The target was a BON domain-containing protein from Paracoccaceae. Its site was a mostly helical surface, bordered by a short stretch of strand and by loop residues, and the binder was a nanobody (VHH).

Target sequence: MKKPIETPRNPMAAAPVNPPLVQPTDSALTGRVRQAIDGDGRLAGQNVTVAVRQGCVMLTGAVSKEFLRLLADARAGGVPGVLVVMNQLGVLQEGPMRQGPV

Starting nanobody: QVQLVESVGGLVQPGDSLRLSCAASGPSFYLYDMAWFRQVPGKEREFVSHISRDGSTKYADSVEGRFTISRDSAKRTVYLQMNTLAPEDTAAYYCAAGFRDDDGPISEDEIDSWGQGTLVTVSS

Backbone model:
Amino acid sequence: MKKPIETPRNPMAAAPVNPPLVQPTDSALTGRVRQAIDGDGRLAGQNVTVAVRQGCVMLTGAVSKEFLRLLADARAGGVPGVLVVMNQLGVLQEGPMRQGPV
Amino acid sequence: QVQLVESVGGLVQPGDSLRLSCAASGPSFYLYDMAWFRQVPGKEREFVSHISRDGSTKYADSVEGRFTISRDSAKRTVYLQMNTLAPEDTAAYYCAAGFRDDDGPISEDEIDSWGQGTLVTVSS
């Protein structure tokens, strides 16, 4: 038993790829994320590297406090077009707390 | 900045309950302190409740025990459950978000984003 797919019309079903909605390029998103991070003076002087791939932002480098690691994440995630933030920032030792494996 | 949209408020009777929700945009919702403020027409906006990113909560004295703030990270939504409503609770309610490292009550100067506000009216 075959039903002609409601596609009795190949042409309608054959539109293989619509152009994507207008999306920022990875380069444009990188610039905007960089600006958002640089625009928060609390992150001044911190080592934050930004890479963007199809709306996924990867943050690498190191910051002096856990608060700053989370702040960089929040600033990146607030940029329109960012879908995911992959926070790979390290935190340098803070005060009395020791970080790292024993 | 996070974009915030409150649910529609309403007109209720004294003693009724109402739940407000606030939807947030963006992947870093879980990092923000979230808050509700309210403004009675002709008065200054006042703090209602606050939920920190670690889940701890604070309430204004006037609502403690009656209102409950909560958040759902999967839905990127914060809620205000308002029980035992009284005419004095009539106000425009605003969702707010801020990123801070302070454990004290959130203040307006720490808010990064505000919702548009939603009116709750409790009949007298």

Residues are numbered sequentially along each chain, not by an antibody scheme. All structures, and all verdicts on whether binding rose, fell or held steady, were computed rather than measured.

In the starting model, the nanobody's CDR1 lay along target Leu70, Asp73, Ala74 and Gly77 and reached the segment from Val82 to Val84. CDR3 covered a hydrophobic patch formed by target Phe67, Leu70, Leu71 and Ala74 and made a salt bridge to target Arg75. Framework Gln1 shared a backbone hydrogen bond with target Gly78. Each variant carried one replacement in the nanobody and was compared with the parent, meaning the best design up to that point.

The replacement p.Asp101Ala in CDR3 was predicted to be harmless, leaving binding about the same. Alanine rested against target Phe67 as aspartate had. Elsewhere, binder Ser28 gained contact with target Ala74 and binder Asp112 a salt bridge to target Arg42, while the Gln1 hydrogen bond and the contacts of binder Pro27 with target Leu83 and Val84 disappeared. These shifts may have offset each other, and the starting design remained the parent.

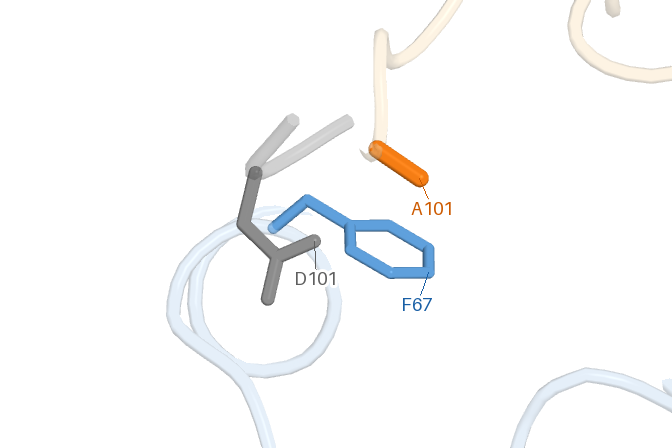
The p.Asp101Ala replacement beside target Phe67, with the old binder laid onto the new pose, the old side chain gray, the new one orange and the target blue. These views use one predicted model apiece and draw its polar contacts as dashes; a bond that most other predictions lack is treated as absent in the text.

With p.Tyr32Phe in CDR1, predicted affinity decreased. The tyrosine had lain against target Ala74, and the variant could not be placed reliably on the target. Only a hydroxyl was removed, and since it had no identified hydrogen bond to the target, the contacts did not explain the loss.

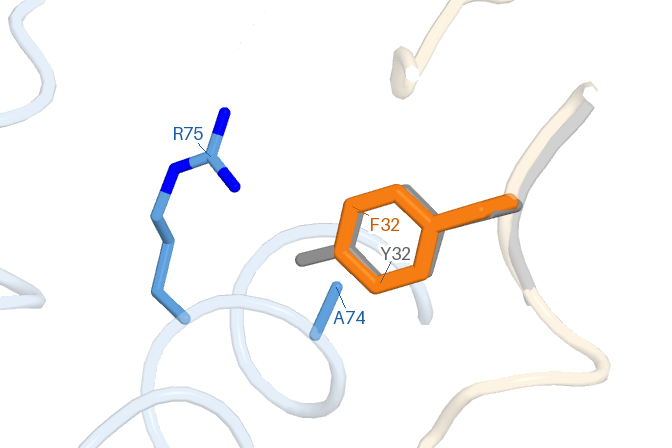
The p.Tyr32Phe replacement with target Ala74 and Arg75.

The CDR3 variant p.Phe99Leu was predicted to bind better and became the parent. Phenylalanine had spanned target Phe67, Leu70, Leu71 and Ala74. Leucine kept only Leu71 and Ala74, but its backbone formed a hydrogen bond to target Arg42, and binder Ser28 came into contact with Ala74. A smaller hydrophobic side chain may have let the loops settle against the helix more comfortably than the rigid ring did.

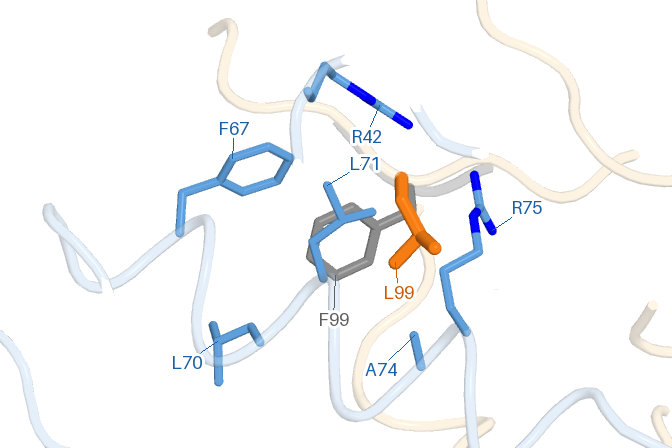
The p.Phe99Leu replacement among target Arg42, Phe67, Leu70, Leu71, Ala74 and Arg75.

In CDR1, p.Ser28Phe came out far behind in the prediction. Serine had hydrogen-bonded to both the backbone and the side chain of target Asp73 and touched Ala74. No dependable binding arrangement emerged for the variant. A phenyl ring cannot make those bonds, and it was probably too large for a position so close to the helix.

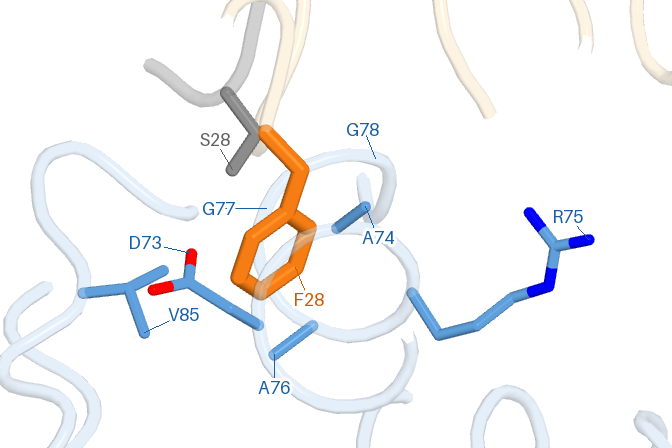
The p.Ser28Phe variant laid onto the earlier design's pose, with target Asp73 through Gly78 and Val85.

The CDR3 replacement p.Arg100Trp was computed to be strongly unfavorable. Arginine had only grazed target Phe67, yet with tryptophan the nanobody's placement became uncertain. So light a contact did not account for the size of the effect, though the bulky indole may have disturbed the loop next to binder Leu99.

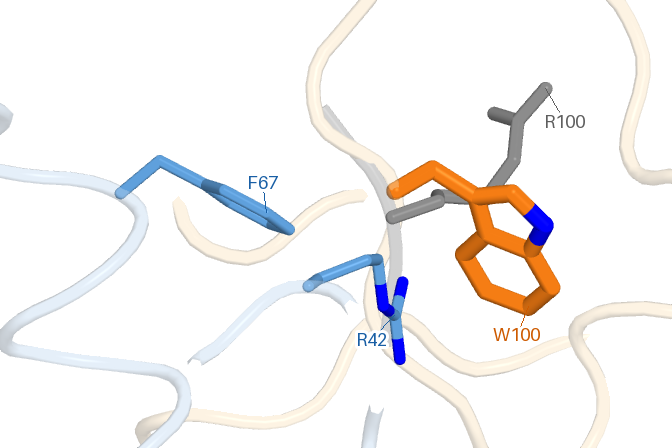
The p.Arg100Trp replacement with target Arg42 and Phe67.

At the same position, p.Arg100Val was predicted to bind worse. Valine brushed target Phe67 much as arginine had, but the neighboring Leu99 lost its backbone hydrogen bond to target Arg42. Together with the tryptophan result, this suggested that Arg100 mattered more for the shape of the loop than for direct contact.

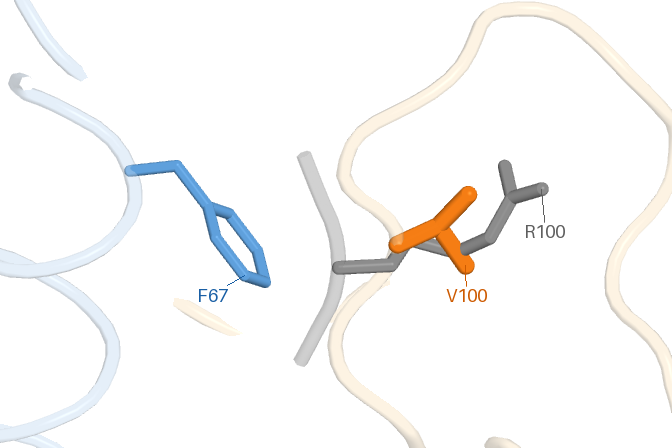
The p.Arg100Val replacement near target Phe67, with the old binder laid onto the new pose.

With p.Leu99Gly, predicted affinity decreased sharply. Leucine had sat against target Leu71 and Ala74 while its backbone bonded to Arg42, and the glycine variant gave no trustworthy model of the complex. Removing the side chain presumably uncovered the hydrophobic patch and made CDR3 more flexible.

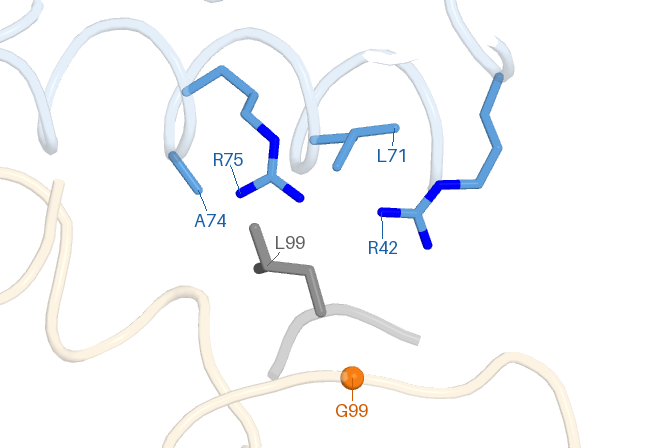
The p.Leu99Gly variant laid onto the earlier design's pose, with target Arg42, Leu71, Ala74 and Arg75.

The CDR1 replacement p.Leu31Val was predicted to be helpful and was carried forward alongside Leu99. Valine met the same target residues as leucine: Leu70, Asp73 and Ala74. Next to it, binder Tyr30 now leaned on target Asp73 and hydrogen-bonded to it, while Ser28 lost its contact with Ala74. The shorter, branched side chain apparently preserved the hydrophobic fit while letting its neighbor reach the aspartate.

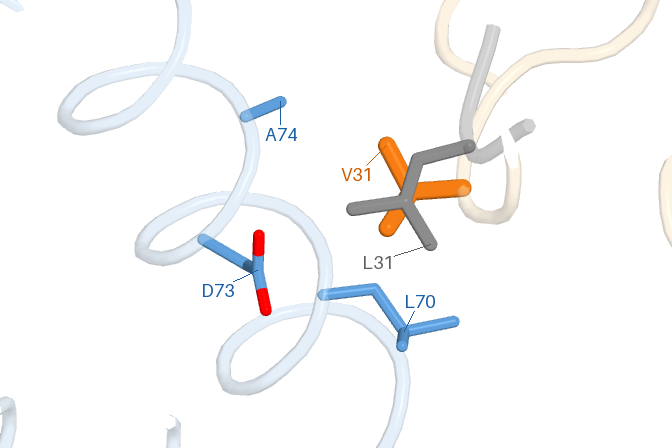
The p.Leu31Val replacement against target Leu70, Asp73 and Ala74.

In CDR3, p.Asp112Ser came out behind this new parent in the prediction. Aspartate had formed a salt bridge with target Arg75, whereas serine made no lasting contact with the target. Loss of the charge pairing was the likely cause.

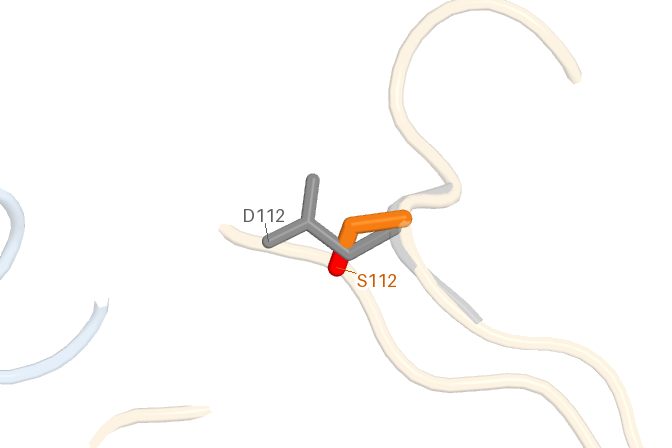
The p.Asp112Ser replacement, with the old binder laid onto the new pose and no target residue near enough to draw.

The variant p.Asp112Asn was predicted to bind much worse. The salt bridge to target Arg75 gave way to a glancing contact. Asparagine has nearly the shape of aspartate but is neutral, which pointed to the negative charge as the useful feature. The contacts did not show why the penalty was larger than for serine.

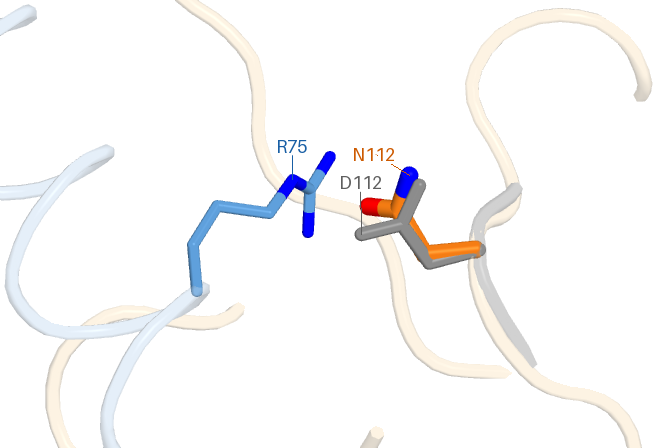
The p.Asp112Asn replacement beside target Arg75.

The replacement p.Asp101Ser was computed to be unfavorable. In this parent, Asp101 both touched target Phe67 and formed a salt bridge with target Lys65, and serine retained only the Phe67 contact. That bridge had been absent from the starting design, which may be why alanine was tolerated there while removing the charge now had a cost.

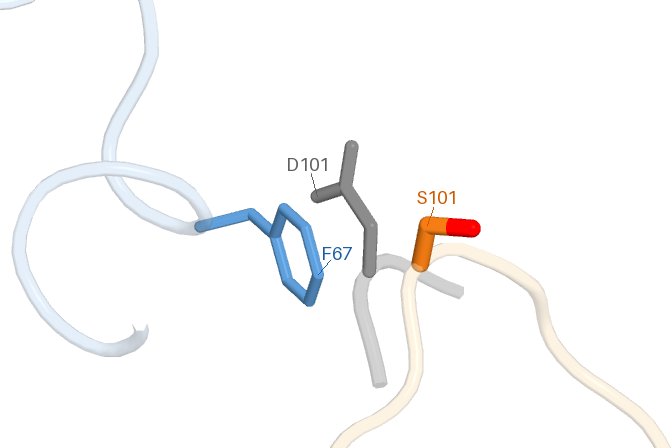
The p.Asp101Ser replacement next to target Phe67, with the old binder laid onto the new pose.

Back in CDR1, p.Val31His was predicted to be very harmful. Histidine still contacted target Leu70, Asp73 and Ala74 and added its own hydrogen bond to Asp73, and binder Ser28 regained contact with Ala74. However, binder Tyr30 lost both its hydrogen bond and its packing with Asp73. The larger, polar ring seemed to displace a more valuable interaction than it supplied.

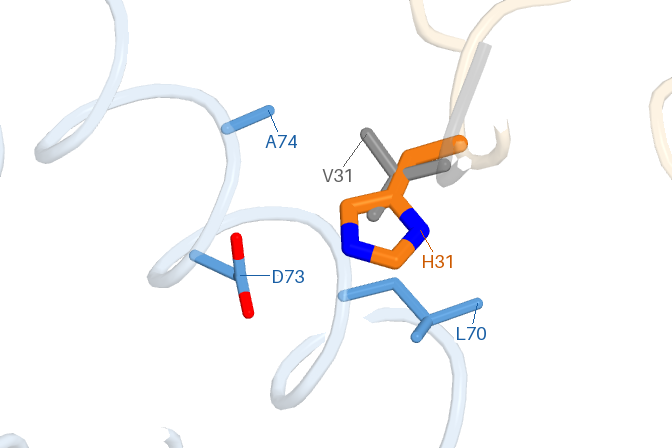
The p.Val31His replacement with target Leu70, Asp73 and Ala74.

With p.Tyr32Glu, predicted affinity decreased. Glutamate kept the contact with target Ala74, and binder Leu99 gained one with target Leu70, but binder Ser28 and Tyr30 lost their hydrogen bonds to target Asp73. A carboxylate placed near that aspartate may have been repelled, shifting CDR1 out of its bonding position.

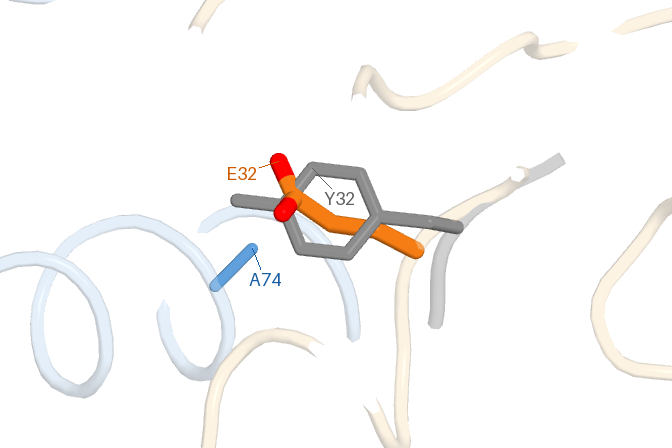
The p.Tyr32Glu replacement beside target Ala74.

The CDR3 variant p.Asp102Ser came out ahead in the prediction and became the parent, now carrying Val31, Leu99 and Ser102. Neither aspartate nor serine had a persistent contact with the target, and no contacts changed elsewhere, so the interface offered no explanation. One possibility was reduced repulsion within a run of acidic residues in the loop.

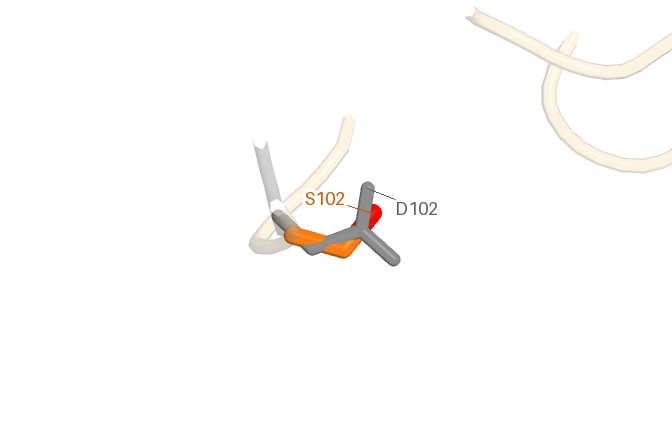
The p.Asp102Ser replacement, with no target residue close enough to be shown.

On this parent, p.Asp112Gly was predicted to bind worse. The salt bridge to target Arg75 vanished, and glycine found no stable contact in its place. As with serine and asparagine, the result was consistent with a need for negative charge opposite the arginine.

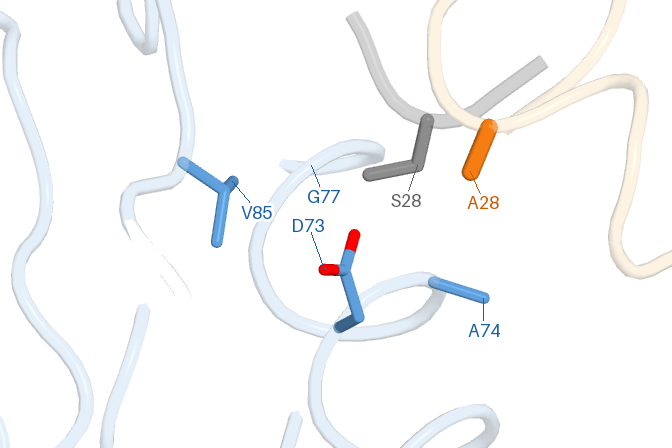

The p.Ser28Ala replacement with target Asp73, Ala74, Gly77 and Val85.The replacement p.Ser28Ala, tried on the same parent just before p.Asp112Gly, was computed to be strongly unfavorable. Serine had hydrogen-bonded to the backbone and side chain of target Asp73, and without its hydroxyl the nanobody had no well-defined position. Because alanine adds no bulk, the result implicated the hydrogen bonds themselves.



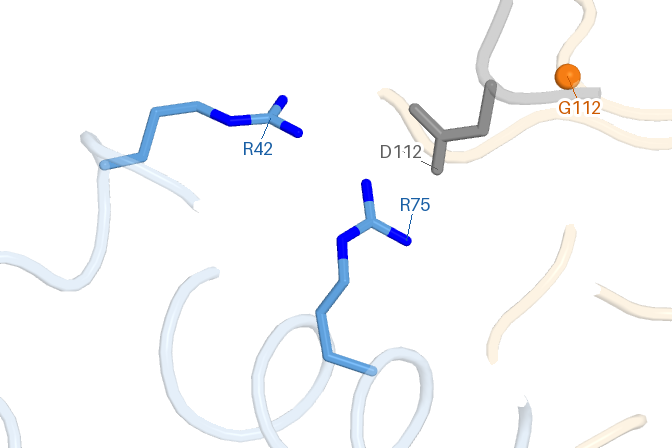
The p.Asp112Gly replacement with target Arg42 and Arg75.

The reversion p.Leu99Phe came out far behind in the prediction. Leucine by now lay against target Phe67, Leu71 and Ala74, without the earlier bond to Arg42. Phenylalanine added target Leu70, and binder Pro27 gained target Val82, but binder Tyr30 no longer rested on Asp73. Wider contact did not mean a better predicted fit, perhaps because the ring altered how CDR1 sat on the helix.

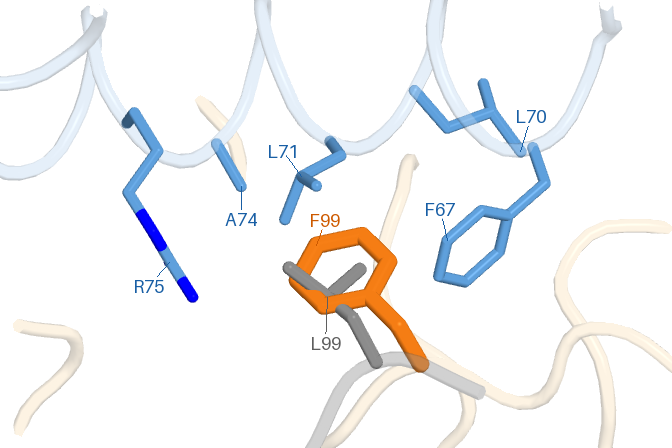
The p.Leu99Phe replacement among target Phe67, Leu70, Leu71, Ala74 and Arg75.

With p.Leu99Trp, predicted affinity decreased greatly. Where leucine had fitted against target Phe67, Leu71 and Ala74, tryptophan yielded no reliable complex. The patch appeared to suit a medium aliphatic side chain better than an aromatic one.

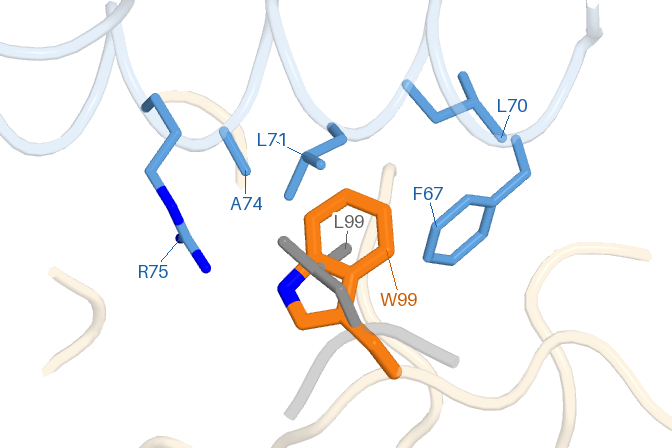
The p.Leu99Trp replacement with target Phe67, Leu70, Leu71, Ala74 and Arg75.

The variant p.Ser28His was predicted to bind much worse. Serine had anchored the loop at target Asp73, and the histidine variant could not be positioned with confidence. Histidine can donate a hydrogen bond, but its ring probably could not reproduce the close geometry of the small hydroxyl.

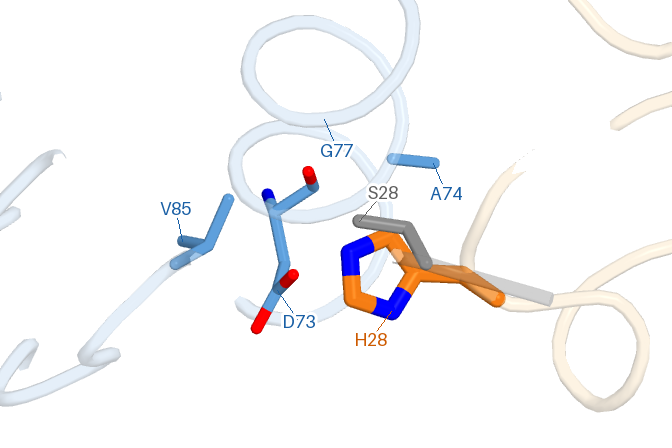
The p.Ser28His replacement near target Asp73, Ala74, Gly77 and Val85.

The best design overall was p.Leu31Val + p.Phe99Leu + p.Asp102Ser. It was predicted to bind far better than the starting nanobody, with moderate confidence in the modelled interface.

Final nanobody: QVQLVESVGGLVQPGDSLRLSCAASGPSFYVYDMAWFRQVPGKEREFVSHISRDGSTKYADSVEGRFTISRDSAKRTVYLQMNTLAPEDTAAYYCAAGLRDSDGPISEDEIDSWGQGTLVTVSS

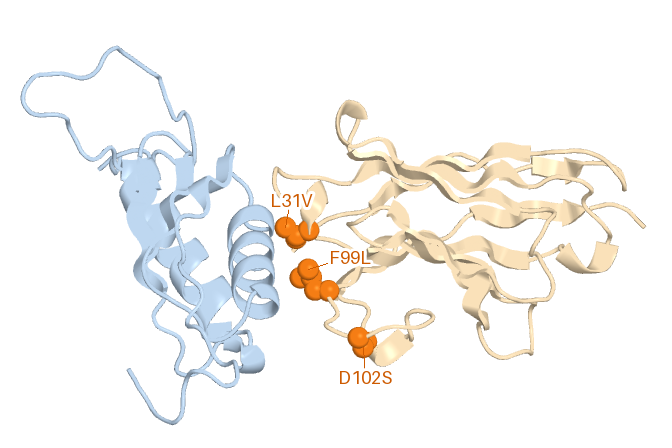
The whole final complex, with the target pale blue, the binder pale orange and the side chains that differ from the start as orange spheres.

The predictions favored a binder that covered the target's hydrophobic helix face with modest aliphatic side chains: valine at position 31 against Leu70 and Ala74, and leucine at 99 against Phe67, Leu71 and Ala74. They also favored hydrogen bonds to target Asp73, from a small serine at binder position 28 and from Tyr30. At the edges, they favored aspartates at binder positions 112 and 101, paired with target Arg75 and Lys65. Binder Tyr32 and Arg100 were best left alone, and serine was preferred to aspartate at 102 despite having no steady contact. The changes to avoid were aromatic rings or glycine at 99, loss of the hydroxyl or added bulk at 28, histidine at 31, an acid at 32, and neutralizing either salt bridge.